# Side chain by side chain: a minibinder for a MobQ relaxase

The target is a MobQ family relaxase from Oscillospiraceae, possibly a single domain of it. Its site combines a strand near the N-terminus, a largely hydrophobic surface of strands and helices, and nearby loops. The 84-residue starting binder lays its first helix across that surface and pairs a strand with the target's.

Target sequence: MALYHFHVTQIKRSAGQSVVASAAYRSGEKLHSEYYGEDSDYTRKGGVVCSEILLPPQAPTEYADRETLWNAVEKAERGKKAQLAYSFDIALQNEFSMQENIALARQFLLEQFVGRGMVVDFAVHQPDKVDGGIQNPHFHVLCPIRPILPD

Starting binder: DNLIEKQKEKMKPAAAAGMILVLRAAGKKVTPKLASLVTELGSKNIDKDLEISLDVDKNGNITVEHEGEDDPELVELRRQIEAQ

Predicted complex (target, then binder):
């Protein structure tokens, strides 16, 4: 049974969550969290087709670096109850080529997030193929809970 | 925390658009009523910081799961969406 899934949740410090770890997992990278003093290494994770940070014009260009961005977010949110980011999962179409799905995800984020002044970090995933079946590709979006300003 | 609330107001239409994208990927006709209902769901989701999911099968059947099951407006909204 194929389901087209939309999911939204939050990355919260009160739940012991690291947004740096979350970004590393979604992008399949190794990133260091300064707040927690630890590495999150997901370089062996499969299924990550691409990842990219999209910046609105007012955002400092150094935030195109994933480790820089998410460490800045973790540092800016000081409280033990801090909400750090919203996390979205959004289904894509099996009928589209992977390049068409990447273009769709990117265009959606430029129109709906970046065009409204938000910074996003997204990753396109293709789930592992099952015998004789096609699973839905999807994309993950992390968006900081606070606007990213020049200062 | 006024900055966070301003960011949330920007995120509400984005959440609604994300649900519409998923509905269209499933082949579901997005009528003006369905669009209005998911817009309202996105607003409550963001205003209340709720975890919400929406699933659509190939037959167009919609299932909504959400936190805040004690909110009668949200429960009614889920019911109306699932009836589409």
């Amino acid at each position: 049974m194929a389901l087209y899934h939309f999911h939204v949740t939050q990355i919260k410090r009160s739940a012991g969550q690291s947004v740096v770890a979350s970004a590393a997992y979604r992008s399949g990278e190794k990133l260091h969290s300064e707040y927690y003093g630890e590495d999150s290494d997901y370089t062996r994770k499969g299924g990550v087709v691409c990842s990219e940070i999209l910046l609105p014009p007012q955002a400092p260009t150094e935030y195109a670096d994933r480790e820089t961005l998410w460490n800045a977010v973790e540092k800016a949110e000081r409280g033990k109850k801090a909400q750090l980011a919203y996390s979205f999962d959004i289904a894509l179409q099996n009928e589209f080529s992977m390049q068409e799905n990447i273009a769709l995800a990117r265009q959606f984020l430029l129109e709906q997030f970046v065009g409204r002044g938000m910074v996003v970090d997204f990753a396109v995933h293709q789930p592992d193929k099952v015998d004789g079946g096609i699973q839905n590709p999807h994309f993950h979006v992390l968006c900081p809970i606070r606007p990213i300003l020049p200062d | 925390d006024n900055l966070i609330e301003k960011q949330k107001e920007k995120m509400k239409p984005a959440a609604a658009a994300g649900m519409i994208l998923v509905l269209r990927a499933a082949g579901k006709k997005v009528t003006p009523k369905l669009a209005s209902l998911v817009t309202e769901l996105g607003s409550k989701n963001i205003d209340k910081d709720l975890e919400i999911s929406l699933d659509v099968d190939k037959n167009g059947n919609i299932t909504v799961e959400h936190e805040g099951e004690d909110d009668p407006e949200l429960v009614e909204l889920r019911r109306q969406i699932e009836a589409q």

All structures and outcomes here are computed rather than measured, so read every binding effect as a prediction. Each variant is built on the incumbent, the best design so far, and compared with it.

## Ile46→Trp and Ile52→Glu

What do these changes do to complex formation?

Result: It is predicted to be strongly disfavoured. Trp46 rests on target Tyr86 as isoleucine did, but Glu52, in the binder's strand, loses the backbone hydrogen bond to target Val8. A charge may suit this nonpolar spot poorly.

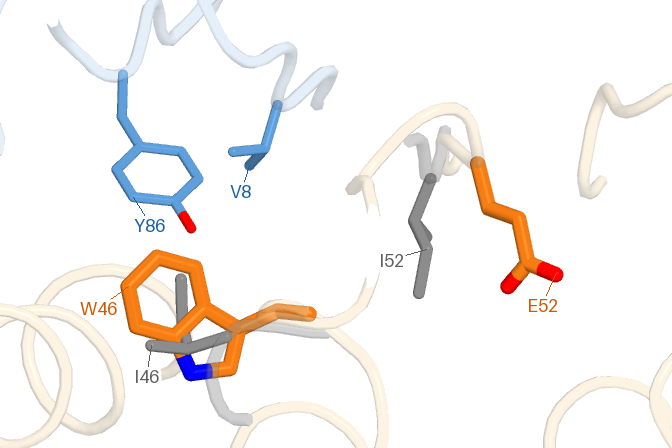
Ile52→Glu and Ile46→Trp beside target Val8 and Tyr86, with old side chains gray, new ones orange and target residues blue. In every panel, a dashed line is a polar contact in that particular model; only those that persist from model to model count as bonds in the text.

## Asp49→Asn and Val56→Phe

Is this pair likely to hurt the interaction?

Result: Yes, a large loss is predicted. In the binder's loop, Asn49 still hydrogen-bonds to target Gln10 but releases Gln83 and Tyr86. Phe56 adds a backbone bond to target Leu3 and leans on Tyr4, apparently without compensating.

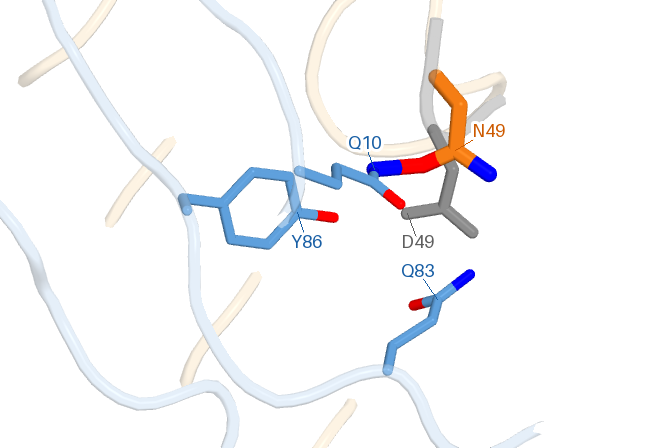
Asp49→Asn with target Gln10, Gln83 and Tyr86.

## Ala17→Ser and Asp49→Phe

Is complex formation favoured or disfavoured here?

Result: Disfavoured, by prediction. Ser17, on the first helix, gains a hydrogen bond to target Gln112 but leaves Phe108. Phe49 trades aspartate's hydrogen bonds for contact with target Phe6 and Val8, while binder Glu51 disengages, suggesting a disturbed loop.

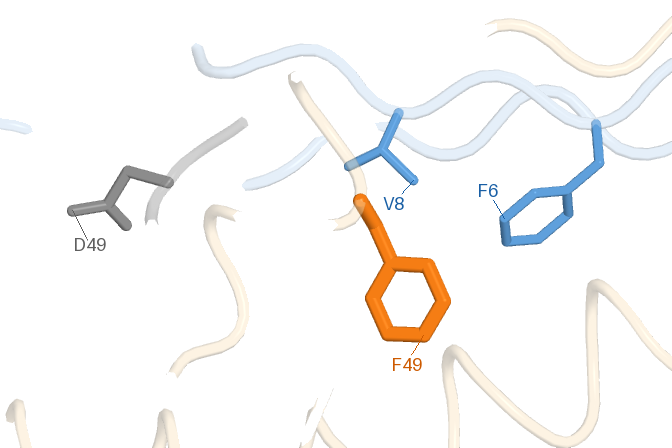
Asp49→Phe near target Phe6 and Val8, with the old binder overlaid on the new pose.

## Asp57→Glu and Lys58→Ser

Do these changes help or hurt?

Result: Neither; predicted binding is about the same. The original residues, at the end of the binder's strand, only graze the target. Glu57 now reaches target Met1 and Ser58 forms a backbone bond with target Ala2, but the starting design remains the incumbent.

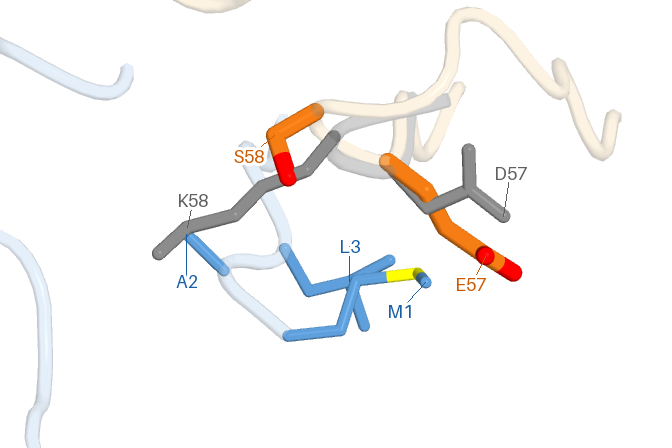
Asp57→Glu and Lys58→Ser with target Met1, Ala2 and Leu3.

## Leu21→Ile, Ala25→Gly, Asp49→Glu and Leu54→Ala

How does complex formation respond to this set?

Result: It is predicted to be disfavoured. Ile21 keeps target Phe108 but loses Leu104 and Phe139, so leucine's shape may fit this hydrophobic patch better. Glu49 holds only target Gln83. Gly25 swaps packing for a backbone bond to target Tyr4, and Ala54 preserves the strand pairing.

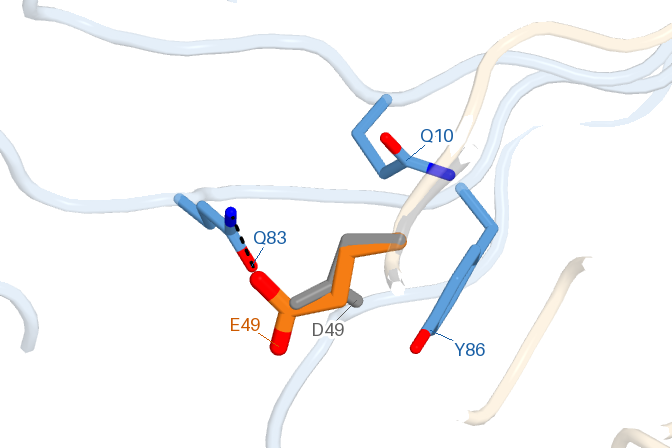
Asp49→Glu with target Gln10, Gln83 and Tyr86.

## Gln7→Tyr, Ala17→Pro, Ala25→Ser and Ala26→Pro

Are these changes likely to harm the interaction?

Result: Yes, predicted binding is far worse. The binder cannot be placed reliably, leaving its contacts unknown. Proline lacks the backbone hydrogen a helix needs, so damage to the first helix is a plausible cause.

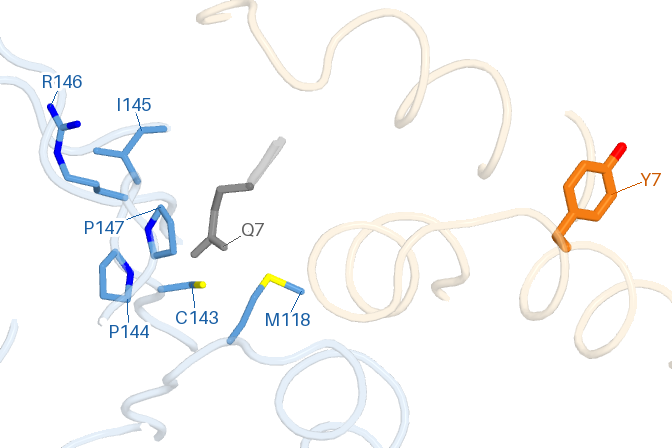
Gln7→Tyr overlaid on the earlier design's pose, near target Met118 and Cys143 through Pro147.

## Leu3→Glu and Ile52→Tyr

Does this pair favour or disfavour the complex?

Result: The complex is predicted to be favoured, and this variant becomes the incumbent. Tyr52 keeps the backbone bond to target Val8 and adds packing against Phe6 and Val8. Binder Glu3 touches target Pro147 as leucine did. The aromatic ring probably covers the nonpolar strand surface better, though neither change is tested alone.

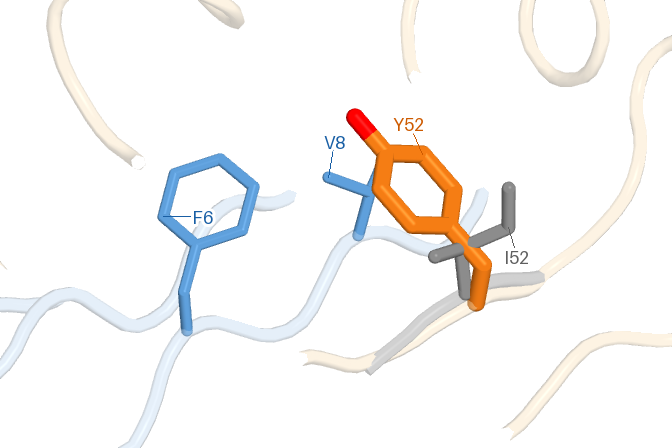
Ile52→Tyr with target Phe6 and Val8.

## Gln7→Asn, Lys10→Leu, Met11→Ile and Ala25→Asn

Do these first-helix changes help or hurt?

Result: They are predicted to help, and all carry forward. Asn7 hydrogen-bonds to the target backbone at Ile145 as well as Pro144. Leu10 leaves target Arg116 but stays on Met118, while Ile11 exchanges target Cys143 for Phe88 and Met118.

Asn25 adds hydrogen bonds with target Ala91 and Gln93, and binder Glu3 now forms a salt bridge with target Arg146. Short amides against exposed backbone, with nonpolar side chains between them, may outweigh the hydrogen bonds lost at target Tyr86.

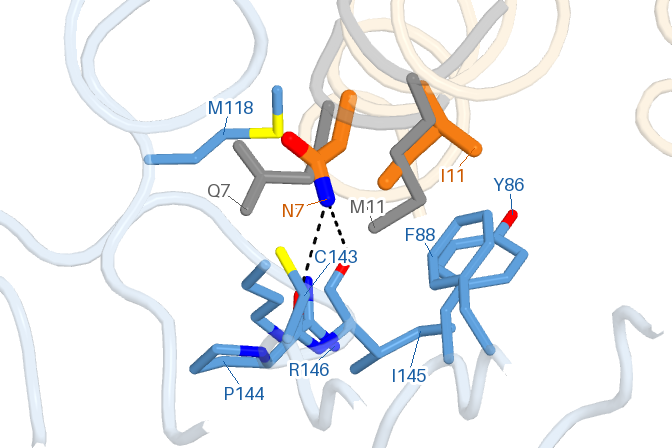
Gln7→Asn and Met11→Ile with target Tyr86, Phe88, Met118 and Cys143 through Arg146.

## Gly18→Val, Leu21→Tyr, Tyr52→His and Leu54→Tyr

What happens to complex formation with these changes?

Result: It is predicted to be disfavoured. Val18 gains hydrophobic contacts and Tyr54 meets target Phe6. However, Tyr21 loses target Leu104 and Phe139, and His52 loses target Phe6. Added bulk seems a poor substitute for the existing fit.

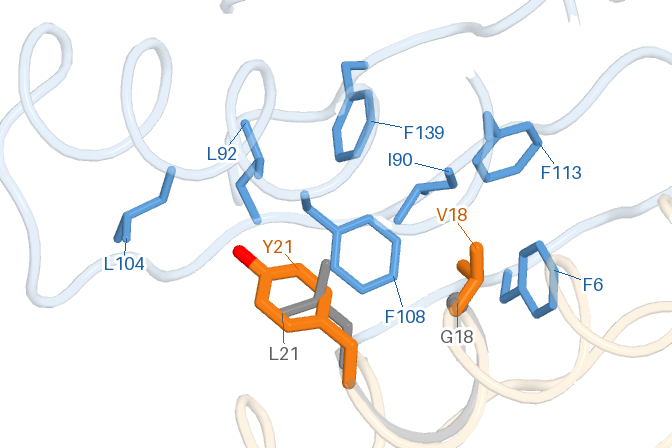
Leu21→Tyr and Gly18→Val amid target residues including Phe6, Leu104, Phe108 and Phe139.

## Asn25→Gln and Glu51→Thr

Is the interaction likely to suffer from this pair?

Result: No, it is expected to stay about the same, and the incumbent stands. Gln25 preserves the amide's bond to the backbone of target Ala91. Thr51 hydrogen-bonds to target Thr9 instead of His7, plausibly an even trade.

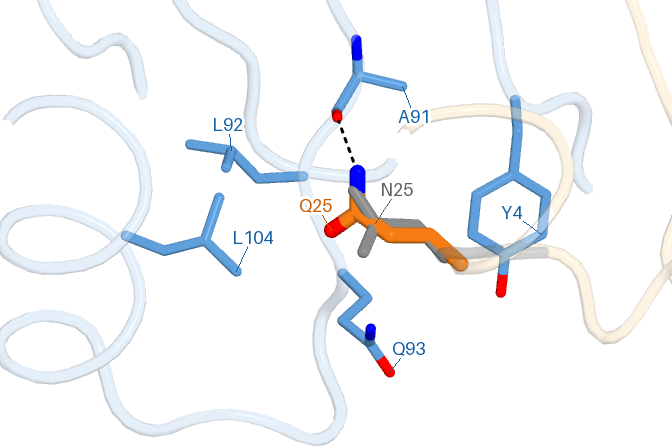
Asn25→Gln with target Tyr4, Ala91, Leu92, Gln93 and Leu104.

## Asn7→His and Ala26→Leu

Is the complex favoured or disfavoured by these changes?

Result: Disfavoured, as modelled. His7 packs more widely but drops the hydrogen bond to the backbone of target Ile145. Leu26 loses alanine's contact with target Tyr4, hinting that a small side chain fits better there.

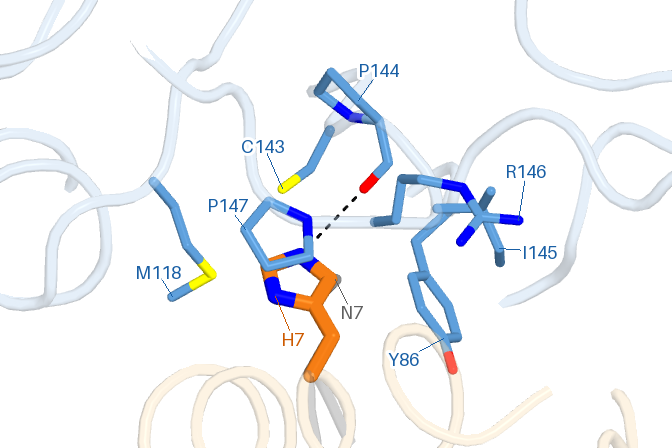
Asn7→His with target Tyr86, Met118 and Cys143 through Pro147.

## Glu3→Ile and Asp55→Pro

Does this combination help or hurt?

Result: It hurts predicted binding greatly. Ile3 cannot form the salt bridge to target Arg146, and Pro55 gives up aspartate's contacts with target Leu3 and His5. Proline may also distort the binder's strand.

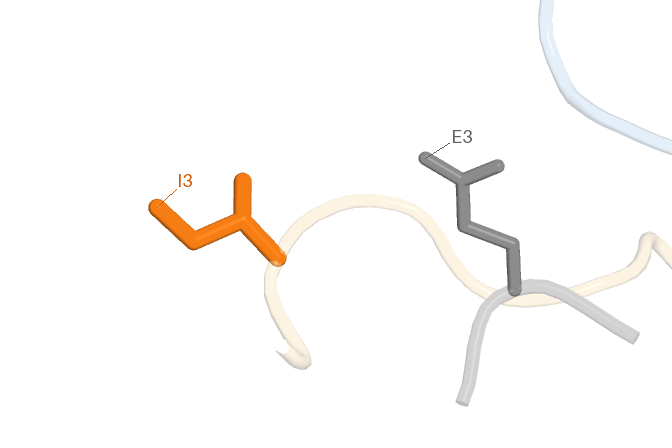
Glu3→Ile with the old binder overlaid on the new pose and no target residue near enough to draw.

## Pro13→Gln, Ala15→Ser, Glu51→Pro and Ser53→Pro

How does this set affect complex formation?

Result: Formation is predicted to be strongly disfavoured. Gln13 adds a hydrogen bond to target Arg116 and Ser15 meets target Phe6. Pro53 still touches target His7, but Pro51 loses its bond there, and binder Leu21 slips from target Leu104 and Phe139. The prolines may unsettle how strand and helix sit together.

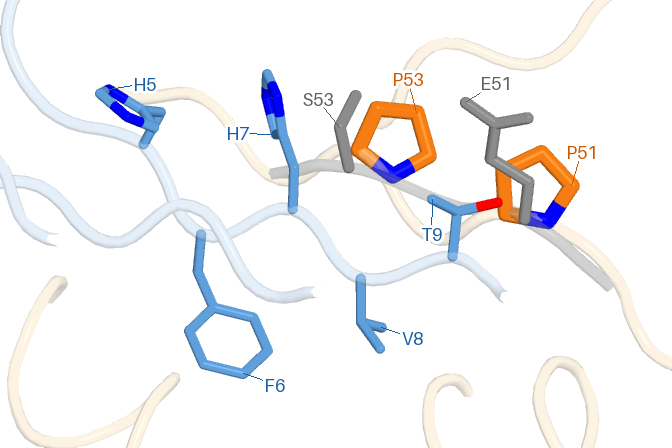
Glu51→Pro and Ser53→Pro along target His5 through Thr9.

## Glu3→Leu, Asn7→Gln, Leu10→Lys and Tyr52→Ile

Is restoring these starting residues likely to hurt?

Result: Yes, weaker binding is predicted. Leu3 forfeits the salt bridge with target Arg146, and Ile52 no longer covers target Phe6. Gln7 and Lys10 both hydrogen-bond to the target backbone, which apparently does not make up the difference.

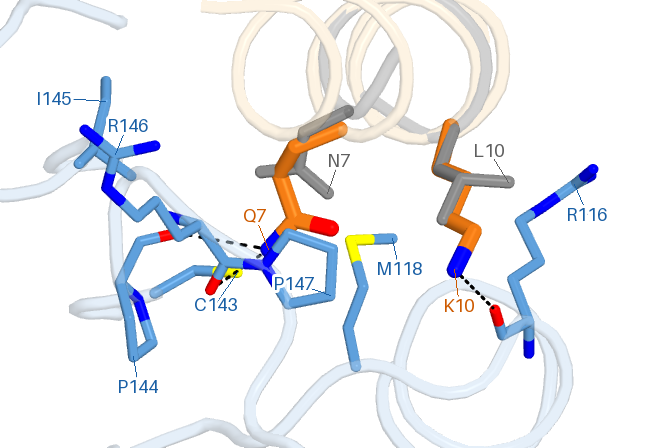
Asn7→Gln and Leu10→Lys with target Arg116, Met118 and Cys143 through Pro147.

## Met19→Ala and Lys58→Glu

Do these changes favour or disfavour complex formation?

Result: Neither; it is predicted to be essentially unaffected, so the incumbent stays. Ala19 still touches target Phe6, and binder position 58 only brushes target Ala2 with either charge. Neither original side chain appears essential.

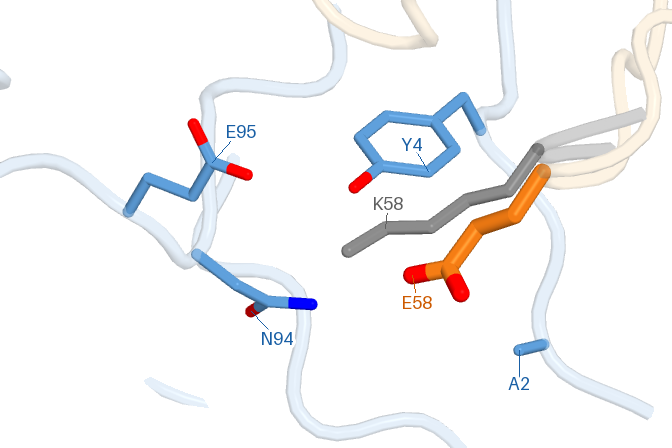
Lys58→Glu with target Ala2, Tyr4, Asn94 and Glu95.

## Glu3→Ala and Ala26→Thr

Does this pair help or hurt?

Result: It is predicted to hurt. Ala3 removes the salt bridge to target Arg146. Thr26 stays on target Tyr4, but binder Val22 and Asn25 lose target Ile90 and Leu92, respectively. Either the missing charge or the extra bulk could be responsible.

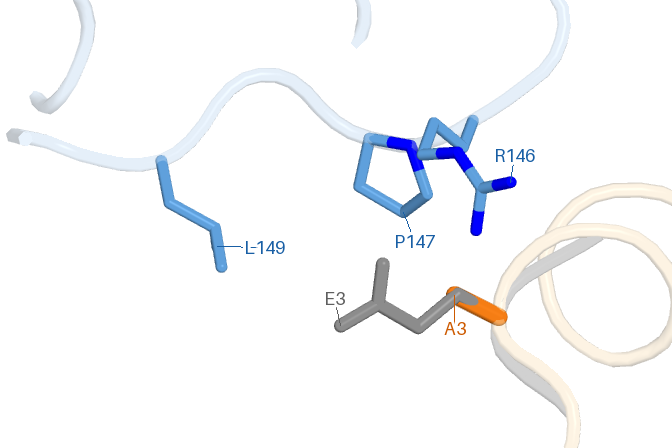
Glu3→Ala with target Arg146, Pro147 and Leu149.

## Leu54→Lys and Asp57→Tyr

What do these strand changes mean for complex formation?

Result: It is predicted to be heavily disfavoured. Lys54 loses the backbone pairing with target Phe6, Tyr57 finds no lasting partner, and binder Leu21 leaves target Leu104 and Phe139. Alanine and tyrosine at position 54 both keep the pairing, so lysine's charge may be the difficulty.

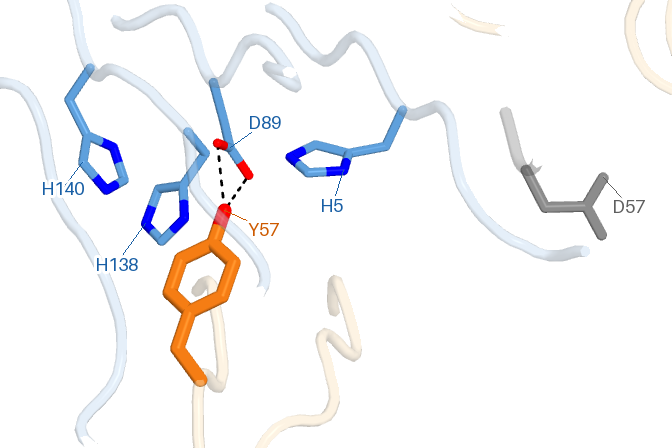
Asp57→Tyr near target His5, Asp89, His138 and His140, with the old binder overlaid on the new pose.

## Ala15→Leu, Val22→Ile, Ile46→Ala and Glu51→Met

Is this set likely to weaken the interaction?

Result: Yes, the predicted loss is large. Leu15 gains packing against target Phe6, Val8 and Phe88, but Ile22 loses target Phe6, Ala46 makes no stable contact, and Met51 loses target His7. Binder Ala17 and Leu21 also shed hydrophobic contacts, as though the larger side chains prop the helix away.

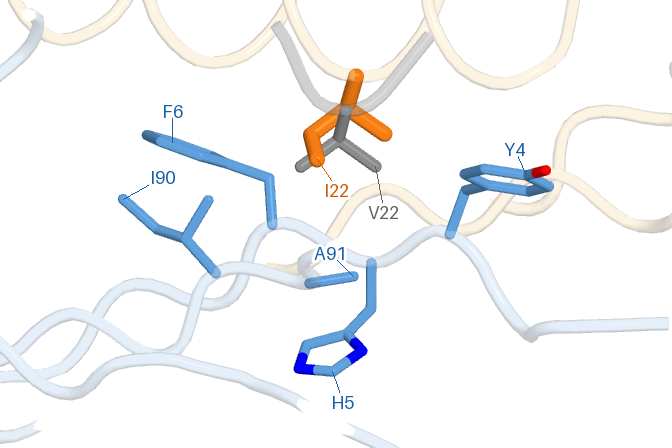
Val22→Ile with target Tyr4, His5, Phe6, Ile90 and Ala91.

## The final design

The best design carries Leu3→Glu, Gln7→Asn, Lys10→Leu, Met11→Ile, Ala25→Asn and Ile52→Tyr. It is predicted to bind far better than the start, with a confidently modelled interface.

Final binder: DNEIEKNKELIKPAAAAGMILVLRNAGKKVTPKLASLVTELGSKNIDKDLEYSLDVDKNGNITVEHEGEDDPELVELRRQIEAQ

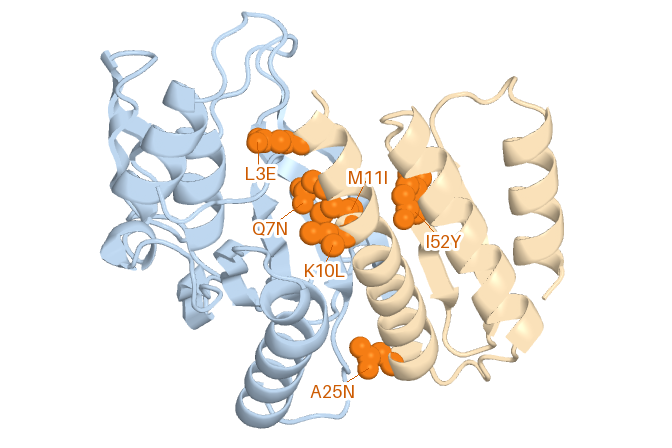
The final complex, with the target pale blue, the binder pale orange and side chains that differ from the start as orange spheres.

## What this target wants

Because the changes come in groups, individual preferences are inferences. Along the binder's first helix, the predictions favour nonpolar Leu10, Ile11, Leu21 and Val22, with Leu21 reaching target Leu104, Phe108 and Phe139, and small residues at 15, 17 and 26. Polar groups flank this core: Glu3 for target Arg146, Asn7 for the target backbone at Pro144 and Ile145, and an amide at 25 for the backbone of target Ala91.

In the binder's strand, they favour unbroken backbone pairing at 52, 54 and 56, with Tyr52 covering target Phe6 and Val8, and Asp49 in the preceding loop. Binder positions 19 and 58 look tolerant. The predictions argue against new prolines in or beside the binding helix and strand, charges at 52 or 54, and extra bulk where the helix already lies close to the target.